The binder covers a mixed surface on a putative Se/S carrier protein-like domain-containing protein from Peptoniphilus: nonpolar side chains on a sheet, a cluster of arginines beside them, and a helix carrying aromatic and acidic groups.

Target sequence: MKRFVIAFDNQDQVYDALDATEDLGTRVIPLLPEIRESCGLALMGNIDDVDEAVKRLDEGRHPYNGVYLYEREGGKRKVEAL

Starting minibinder, 70 residues: SPEWRSPNAVLVEAEERDIDGLMELFRRTKVRFRRVGPRSLAVRVPDPEYRDLLEQLVAPYIAEVREARQ

Modelled complex:
């Protein structure tokens, strides 16, 4: 299954984005080292919902810092900026 | 209840002093969980990929992820 990951600059941004997208089945994950080598949180959801999720964040003026395609290939994580 | 057994859930174990912090983390991040002992939480896992991510998510609490009872 292909997924999206949205990165943020702080935890409060993540919590706000989760609240705005919860009915799309989004969930909090650790920020992936493939995206940024720092501690933090990120938001993951089904790739089919990425456009709606981003639309909600933009319209609600919820800041974010990157949108990525996430998938596993042969047990390995593959992450690509969208 | 099967929803709280392997493979639908895992155990997250930590020192008792860290359990309150883990519960707050799970409430804030809307992870479904229940306390099953003084140092143990049962945590819902929506799919196998989430288990690996969960291990990283709870690491700041010196927590271990273990198999739930089948």
């Amino acid at each position: 299954m292909k997924r999206f990951v949205i990165a943020f600059d702080n935890q409060d941004q993540v919590y706000d984005a989760l609240d705005a997208t919860e009915d799309l089945g989004t969930r909090v994950i650790p920020l992936l080292p493939e995206i940024r080598e720092s501690c933090g949180l990120a938001l993951m959801g089904n790739i089919d919902d990425v456009d709606e999720a981003v639309k909600r964040l933009d319209e609600g003026r919820h800041p974010y810092n990157g949108v990525y395609l996430y998938e596993r290939e042969g047990g390995k994580r593959k992450v690509e900026a969208l | 209840s099967p929803e709280w057994r392997s493979p639908n859930a895992v155990l997250v174990e930590a020192e008792e002093r860290d359990i309150d912090g883990l519960m707050e983390l799970f409430r804030r991040t809307k992870v479904r969980f229940r306390r099953v002992g003084p140092r143990s939480l049962a945590v819902r896992v929506p799919d196998p990929e989430y288990r690996d991510l969960l291990e990283q998510l709870v690491a700041p609490y010196i927590a271990e992820v273990r198999e739930a009872r089948q």

At the start, binder Arg28, Thr29 and Lys30, around the end of helix 1, meet target Tyr15, Leu18, Asp19, Glu22 and Val28. Binder Asp47, Glu49 and Asp52 pair with the arginines, while Leu53 and Leu57 of helix 2 rest around target Pro30. All structures and binding effects here are computed, and none has been measured in a lab. Each variant is built on the best design so far, which I call the template.

Leu25Phe, in helix 1, is predicted to make a much better binder. The leucine has no stable contact with the target, whereas the phenylalanine reaches target Leu41, and binder Leu57 adds contacts with target Val28 and Ile29. The larger side chain may help both helices settle onto the nonpolar surface. This variant becomes the template.

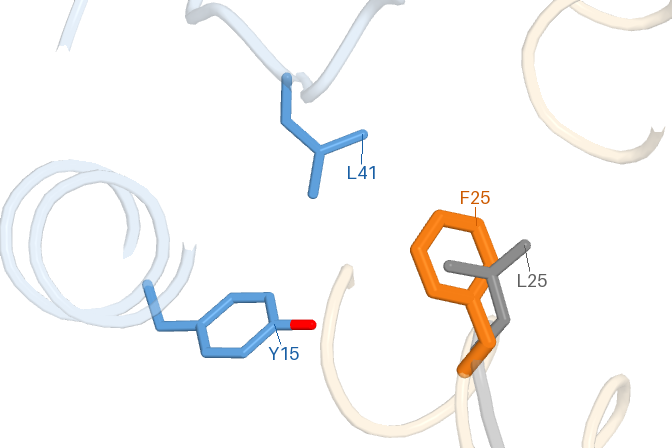
Leu25Phe near target Tyr15 and Leu41, with the old side chain gray, the new one orange and target residues blue. Throughout, dashed lines are the polar contacts of just the one model drawn; a bond that most other predictions lack is treated as absent in the text.

Against the template, Phe25Met with Leu57Ala loses heavily on predicted binding. The variant cannot be placed reliably, so its contacts are unknown. It gives up both the ring on target Leu41 and the leucine covering target Val28, Ile29 and Pro30, which plausibly leaves too little nonpolar contact.

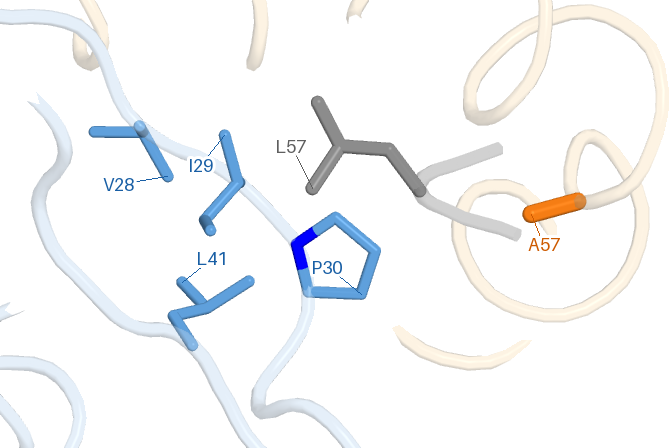
Leu57Ala laid onto the template's pose, with target Val28, Ile29, Pro30 and Leu41.

Applied together, Thr29Ile and Tyr50Phe are predicted to benefit binding. Binder Ile29 touches target Tyr15 and Val28 as the threonine does, and a fully nonpolar side chain may suit those neighbors better. In helix 2, Phe50 only grazes target Arg27, on which the tyrosine rests. Neither mutation can be credited alone, and both carry forward.

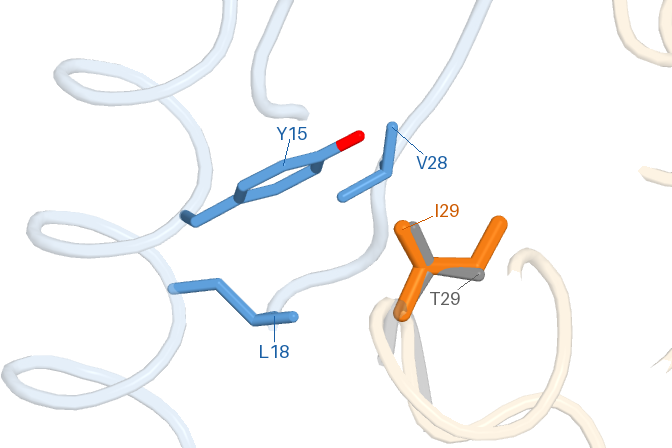
Thr29Ile beside target Tyr15, Leu18 and Val28.

For Phe50Tyr with Pro60Tyr, binding is expected to fall. The restored Tyr50 hydrogen-bonds to the backbone of target Val28, and Tyr60, further along helix 2, reaches target Gln11, Cys39, Gly40 and Leu41. Meanwhile, binder Phe25 leaves target Leu41 and binder Asp52 loses its salt bridge to target Arg72. These mixed changes don't readily explain the drop, and the template stays.

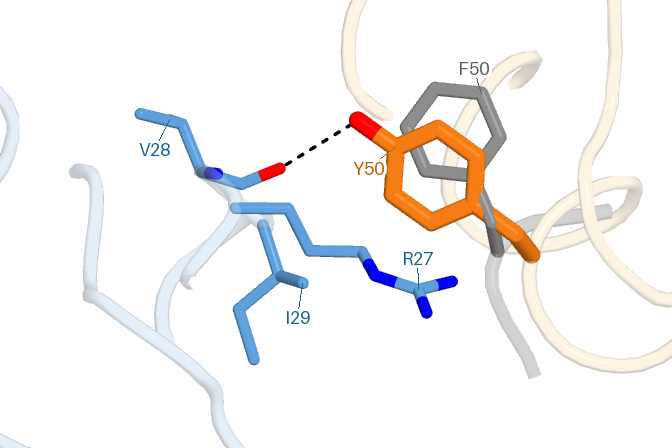
Phe50Tyr with target Arg27, Val28 and Ile29.

With Phe26Leu and Pro60Tyr, modelled affinity increases over the template. Position 26, in helix 1, makes no lasting target contact either way. Tyr60 hydrogen-bonds to target Gln11 and lies against Cys39, Gly40 and Leu41, where proline has no steady hold. The previous variant makes the same Tyr60 contacts, so the difference presumably comes from keeping Phe50, an indirect effect of Leu26, or both. The template takes both mutations.

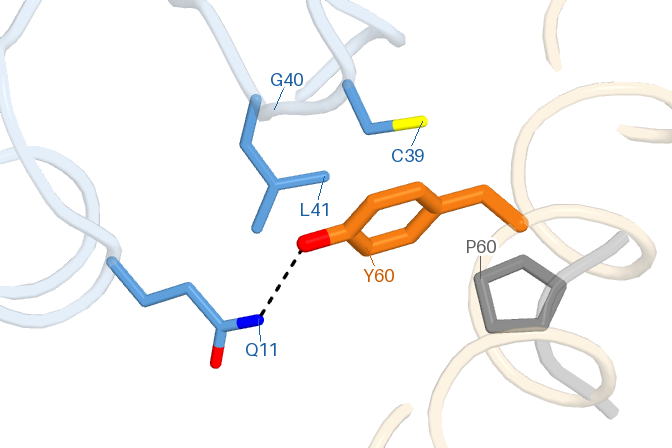
Pro60Tyr among target Gln11, Cys39, Gly40 and Leu41.

Gln56Glu with Tyr61Leu, both in helix 2, is a predicted gain for binding. Gln56 merely brushes target Pro30, but Glu56 forms a salt bridge with target Arg77. Position 61 stays off the interface. Binder Asp52 now pairs with target Arg72 and Arg77, and binder Glu64 hydrogen-bonds to target Gln11, although binder Lys30 and Leu57 give up some contacts. Better charge matching is a reasonable explanation, and both mutations are kept.

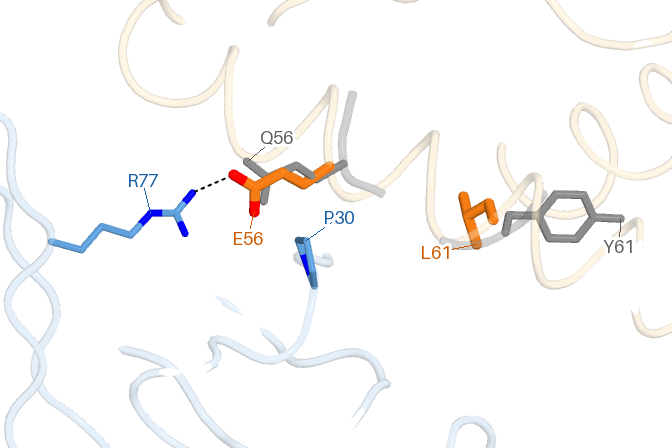
Gln56Glu and Tyr61Leu, with target Pro30 and Arg77.

Lys30His, in the loop after helix 1, is computed to be a roughly neutral change. Histidine leans on target Glu22 just as lysine does, which suggests that a full positive charge adds little here. The template keeps its lysine.

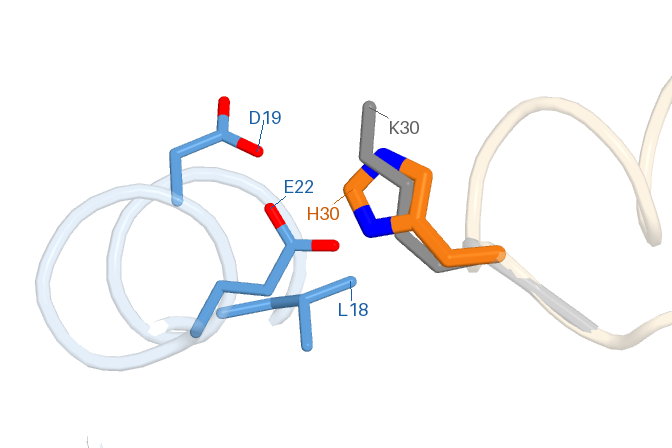
Lys30His next to target Leu18, Asp19 and Glu22.

Compared with the template, Ile29Val plus Glu56Tyr is expected to lose by a wide margin. Valine still touches target Tyr15 and Val28, though with less bulk. Tyr56 rests on target Pro30 instead of pairing with target Arg77, and binder Asp52 loses that arginine too. The lost charge pairing is a likely cost, but the smaller valine may share the blame.

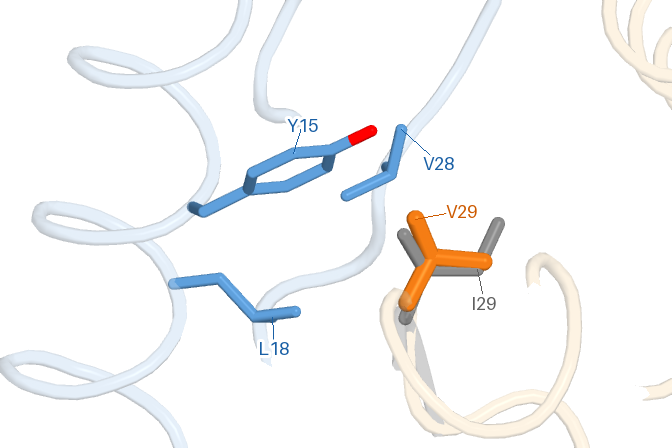
Ile29Val with target Tyr15, Leu18 and Val28.

On this binder, Glu56Tyr with Tyr60Pro is predicted to be strongly detrimental. Target Arg77 again loses its acidic partners, and proline cannot replace the tyrosine's hydrogen bond to target Gln11 or its cover over Cys39, Gly40 and Leu41. Renewed contacts from binder Lys30 to target Leu18 and Asp19 apparently don't compensate.

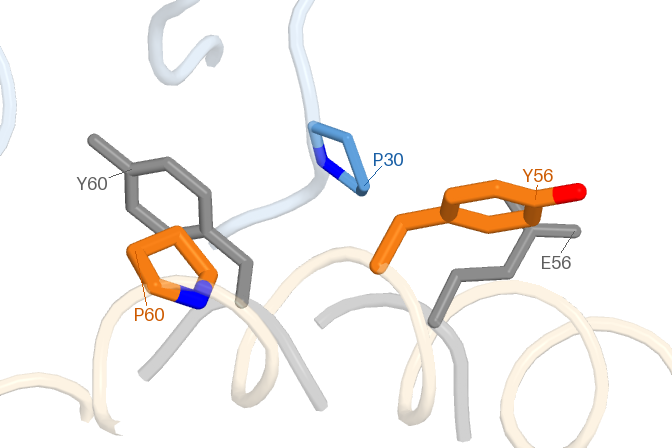
Tyr60Pro and Glu56Tyr with target Pro30, the template laid onto the variant's pose.

For Glu49Gln, early in helix 2, computed binding falls sharply. Glutamate forms a salt bridge with target Arg3 and lies against target Arg72. Glutamine still touches and hydrogen-bonds to Arg3, but carries no charge. Since this lone mutation hardly alters size, it is good evidence that the negative charge itself matters here.

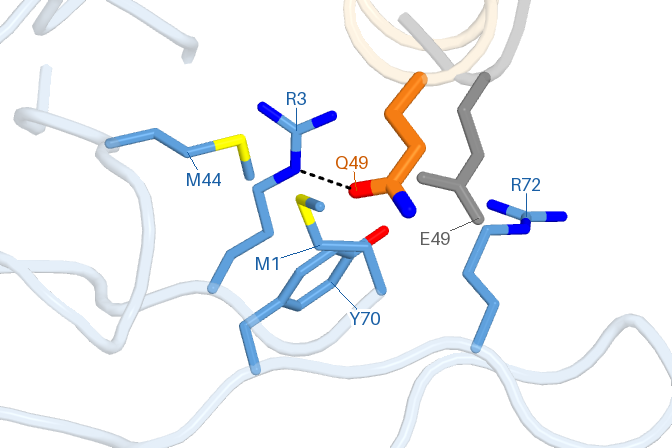
Glu49Gln with target Met1, Arg3, Met44, Tyr70 and Arg72.

The variant carrying Phe50Leu and Asp52Glu roughly matches the template in predicted affinity. Leu50 keeps target Arg27 and trades target Ile29 for Arg3 and Met44. Glu52 retains neither of the aspartate's salt bridges to target Arg72 and Arg77. Either those bridges are worth little or the leucine offsets their loss. Neither mutation is adopted.

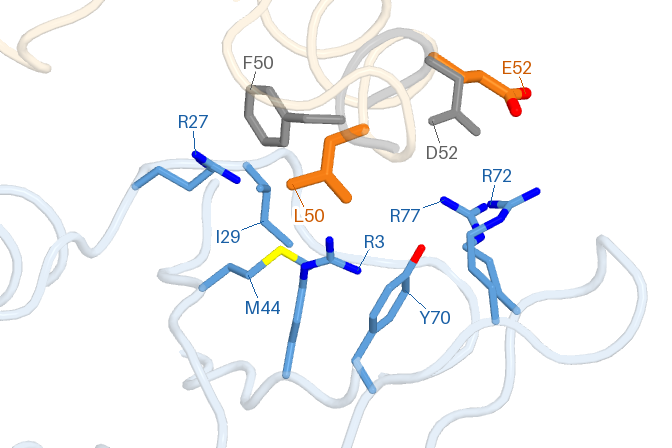
Phe50Leu and Asp52Glu with target Arg3, Arg27, Ile29, Met44, Arg72 and Arg77.

Ile29Val with Tyr60Pro is a large loss for modelled binding. The binder shifts on the target, and Pro60 only skims target Cys39 in place of the tyrosine's broad contact. Val29 holds target Tyr15 and Val28 and even adds Leu18. The contacts therefore point toward position 60, although both variants containing Val29 fare badly.

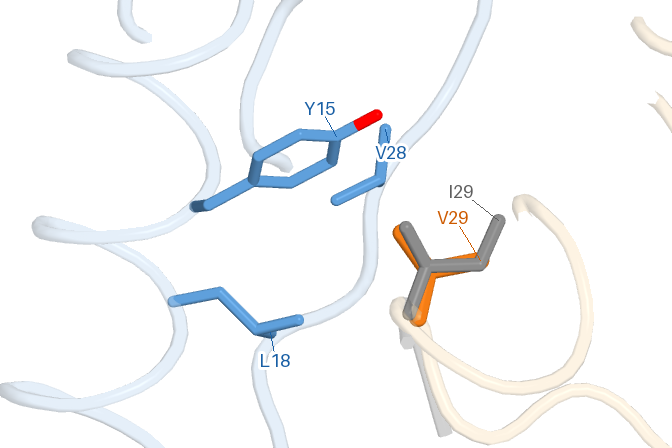
Ile29Val alongside target Tyr15, Leu18 and Val28.

Set against the template, Glu56Asp with Leu57Ala comes out far behind in predicted binding. No dependable bound arrangement emerges. Aspartate keeps the charge but may be too short to reach target Arg77, and alanine lacks the bulk that covers target Val28 and Pro30. Both Leu57Ala variants end this way, which implicates that mutation without isolating it.

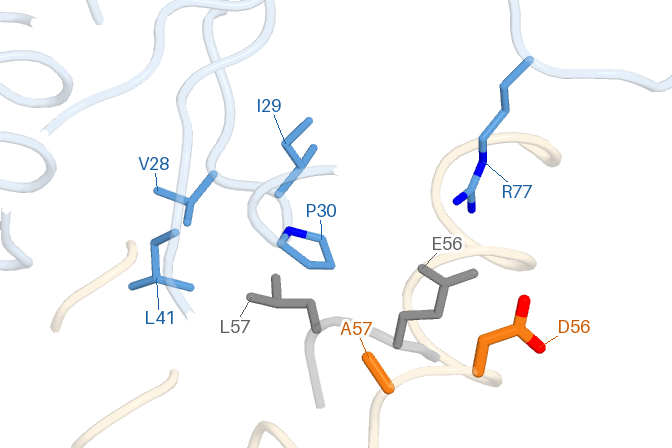
Leu57Ala and Glu56Asp laid onto the template's pose, with target Val28, Ile29, Pro30, Leu41 and Arg77.

Together, Phe50Gln and Glu64Leu are predicted to be about neutral for binding. Gln50 leaves the ring's partners, target Arg27 and Ile29, to touch target Arg3 and hydrogen-bond to target Tyr70. Binder positions 60 and 64 both lose their hydrogen bonds to target Gln11, so those bonds look dispensable, or at least replaceable. The template is unchanged.

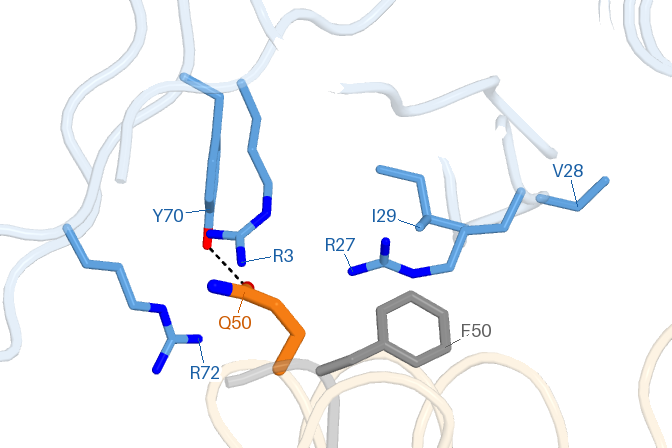
Phe50Gln with target Arg3, Arg27, Val28, Ile29, Tyr70 and Arg72.

For Leu53Trp with Tyr60Arg, binding is expected to drop steeply. Trp53 exchanges target Met44 for Ile29, Pro30, Leu32 and Arg77. Arg60 loses the bond to target Gln11 but hydrogen-bonds to the target backbone at Leu31, Ser38 and Gly40. Such plentiful contacts don't explain the result. Crowding by tryptophan or the cost of partly burying a charge might.

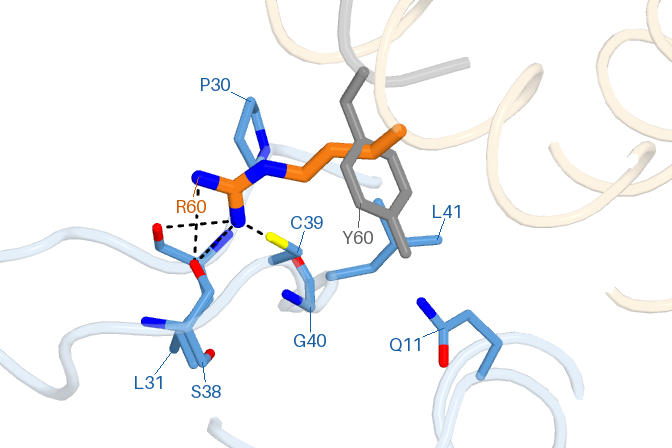
Tyr60Arg with target Gln11, Pro30, Leu31, Ser38, Cys39, Gly40 and Leu41.

With Asp52Pro and Glu64Gln, computed affinity stays about level, and the template stands. Gln64 preserves the hydrogen bond to target Gln11, while Pro52 gives up the salt bridges to target Arg72 and Arg77. As with Asp52Glu, there is no evident net cost, suggesting that these bridges matter much less than the one from binder Glu49.

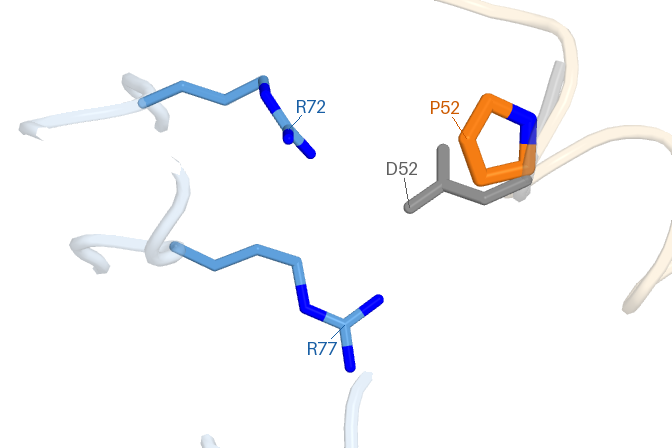
Asp52Pro near target Arg72 and Arg77.

Arg28Ile with Phe50Gln is a major predicted loss. The variant has no trustworthy placement to inspect. In the template, Arg28 lies on target Tyr15 and forms a salt bridge with target Asp19, a pairing isoleucine cannot make. Because Gln50 is tolerated alongside Glu64Leu, losing the arginine is the likelier cause.

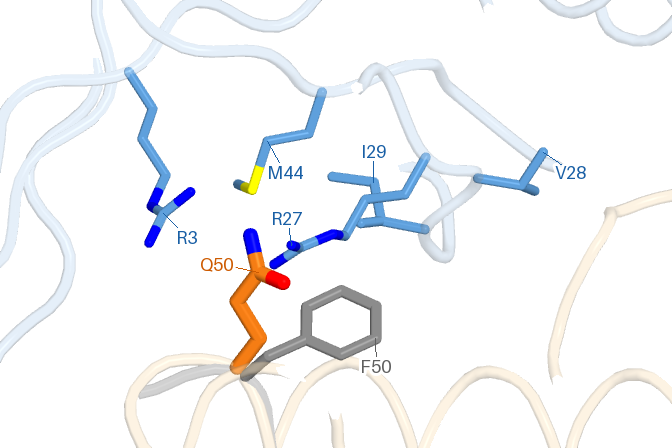
Phe50Gln laid onto the template's pose, with target Arg3, Arg27, Val28, Ile29 and Met44.

Phe25Trp with Tyr60Thr is modelled as a much worse binder. Trp25 presses against target Gln11, Tyr15 and Leu41, where the template's Phe25 only brushes the first two. Thr60, however, scarcely reaches the patch that tyrosine covers, and the salt bridges from binder Arg28 to target Asp19 and binder Asp52 to target Arg77 disappear. Extra bulk at 25 seems no substitute for the ring at 60, and may itself be disruptive.

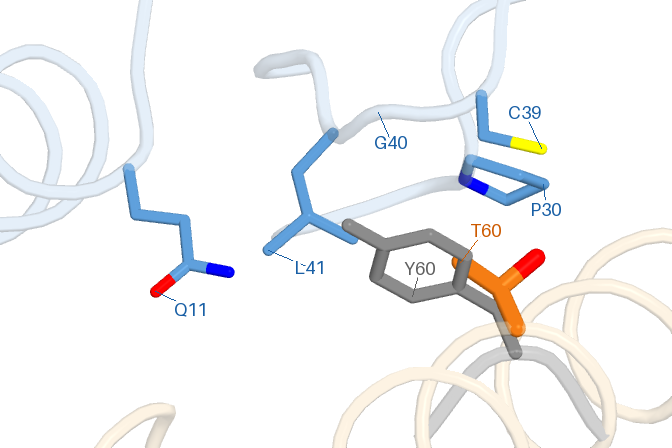
Tyr60Thr with target Gln11, Pro30, Cys39, Gly40 and Leu41.

The best design overall is the template carrying Leu25Phe, Phe26Leu, Thr29Ile, Tyr50Phe, Gln56Glu, Pro60Tyr and Tyr61Leu, which is predicted to bind far better than the starting minibinder.

Final sequence: SPEWRSPNAVLVEAEERDIDGLMEFLRRIKVRFRRVGPRSLAVRVPDPEFRDLLEELVAYLIAEVREARQ

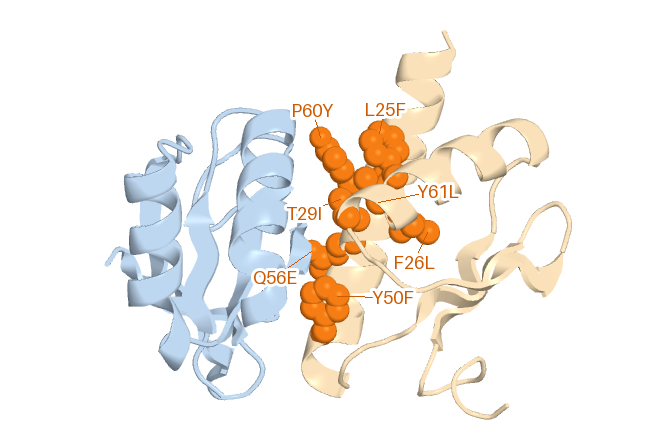
The final complex, with the target pale blue, the binder pale orange and side chains that differ from the start as orange spheres.

The predictions favor a binder with a nonpolar center and well-placed charges around it. The center uses Leu57 on target Val28 and Pro30, binder Ile29 on target Tyr15 and Val28, Leu53 on target Met44, and Tyr60 over target Cys39, Gly40 and Leu41. Phenylalanine beats leucine at binder position 25, although its direct contact is slight in the final design. Among the charges, the clearest preference is for Glu49 against target Arg3. Paired mutations also support Glu56 against target Arg77 and Arg28 against target Asp19.

Binder positions 30, 50, 52 and 64 appear more forgiving, though the return to Tyr50 comes with weaker predicted binding. The predictions argue against neutralizing Glu49 and, less directly because the mutations come in pairs, against shrinking Ile29 or Leu57, enlarging Leu53, or replacing Arg28, Glu56 or Tyr60. They favor side chains whose size and charge fit each patch of this target over ones that simply touch more of it.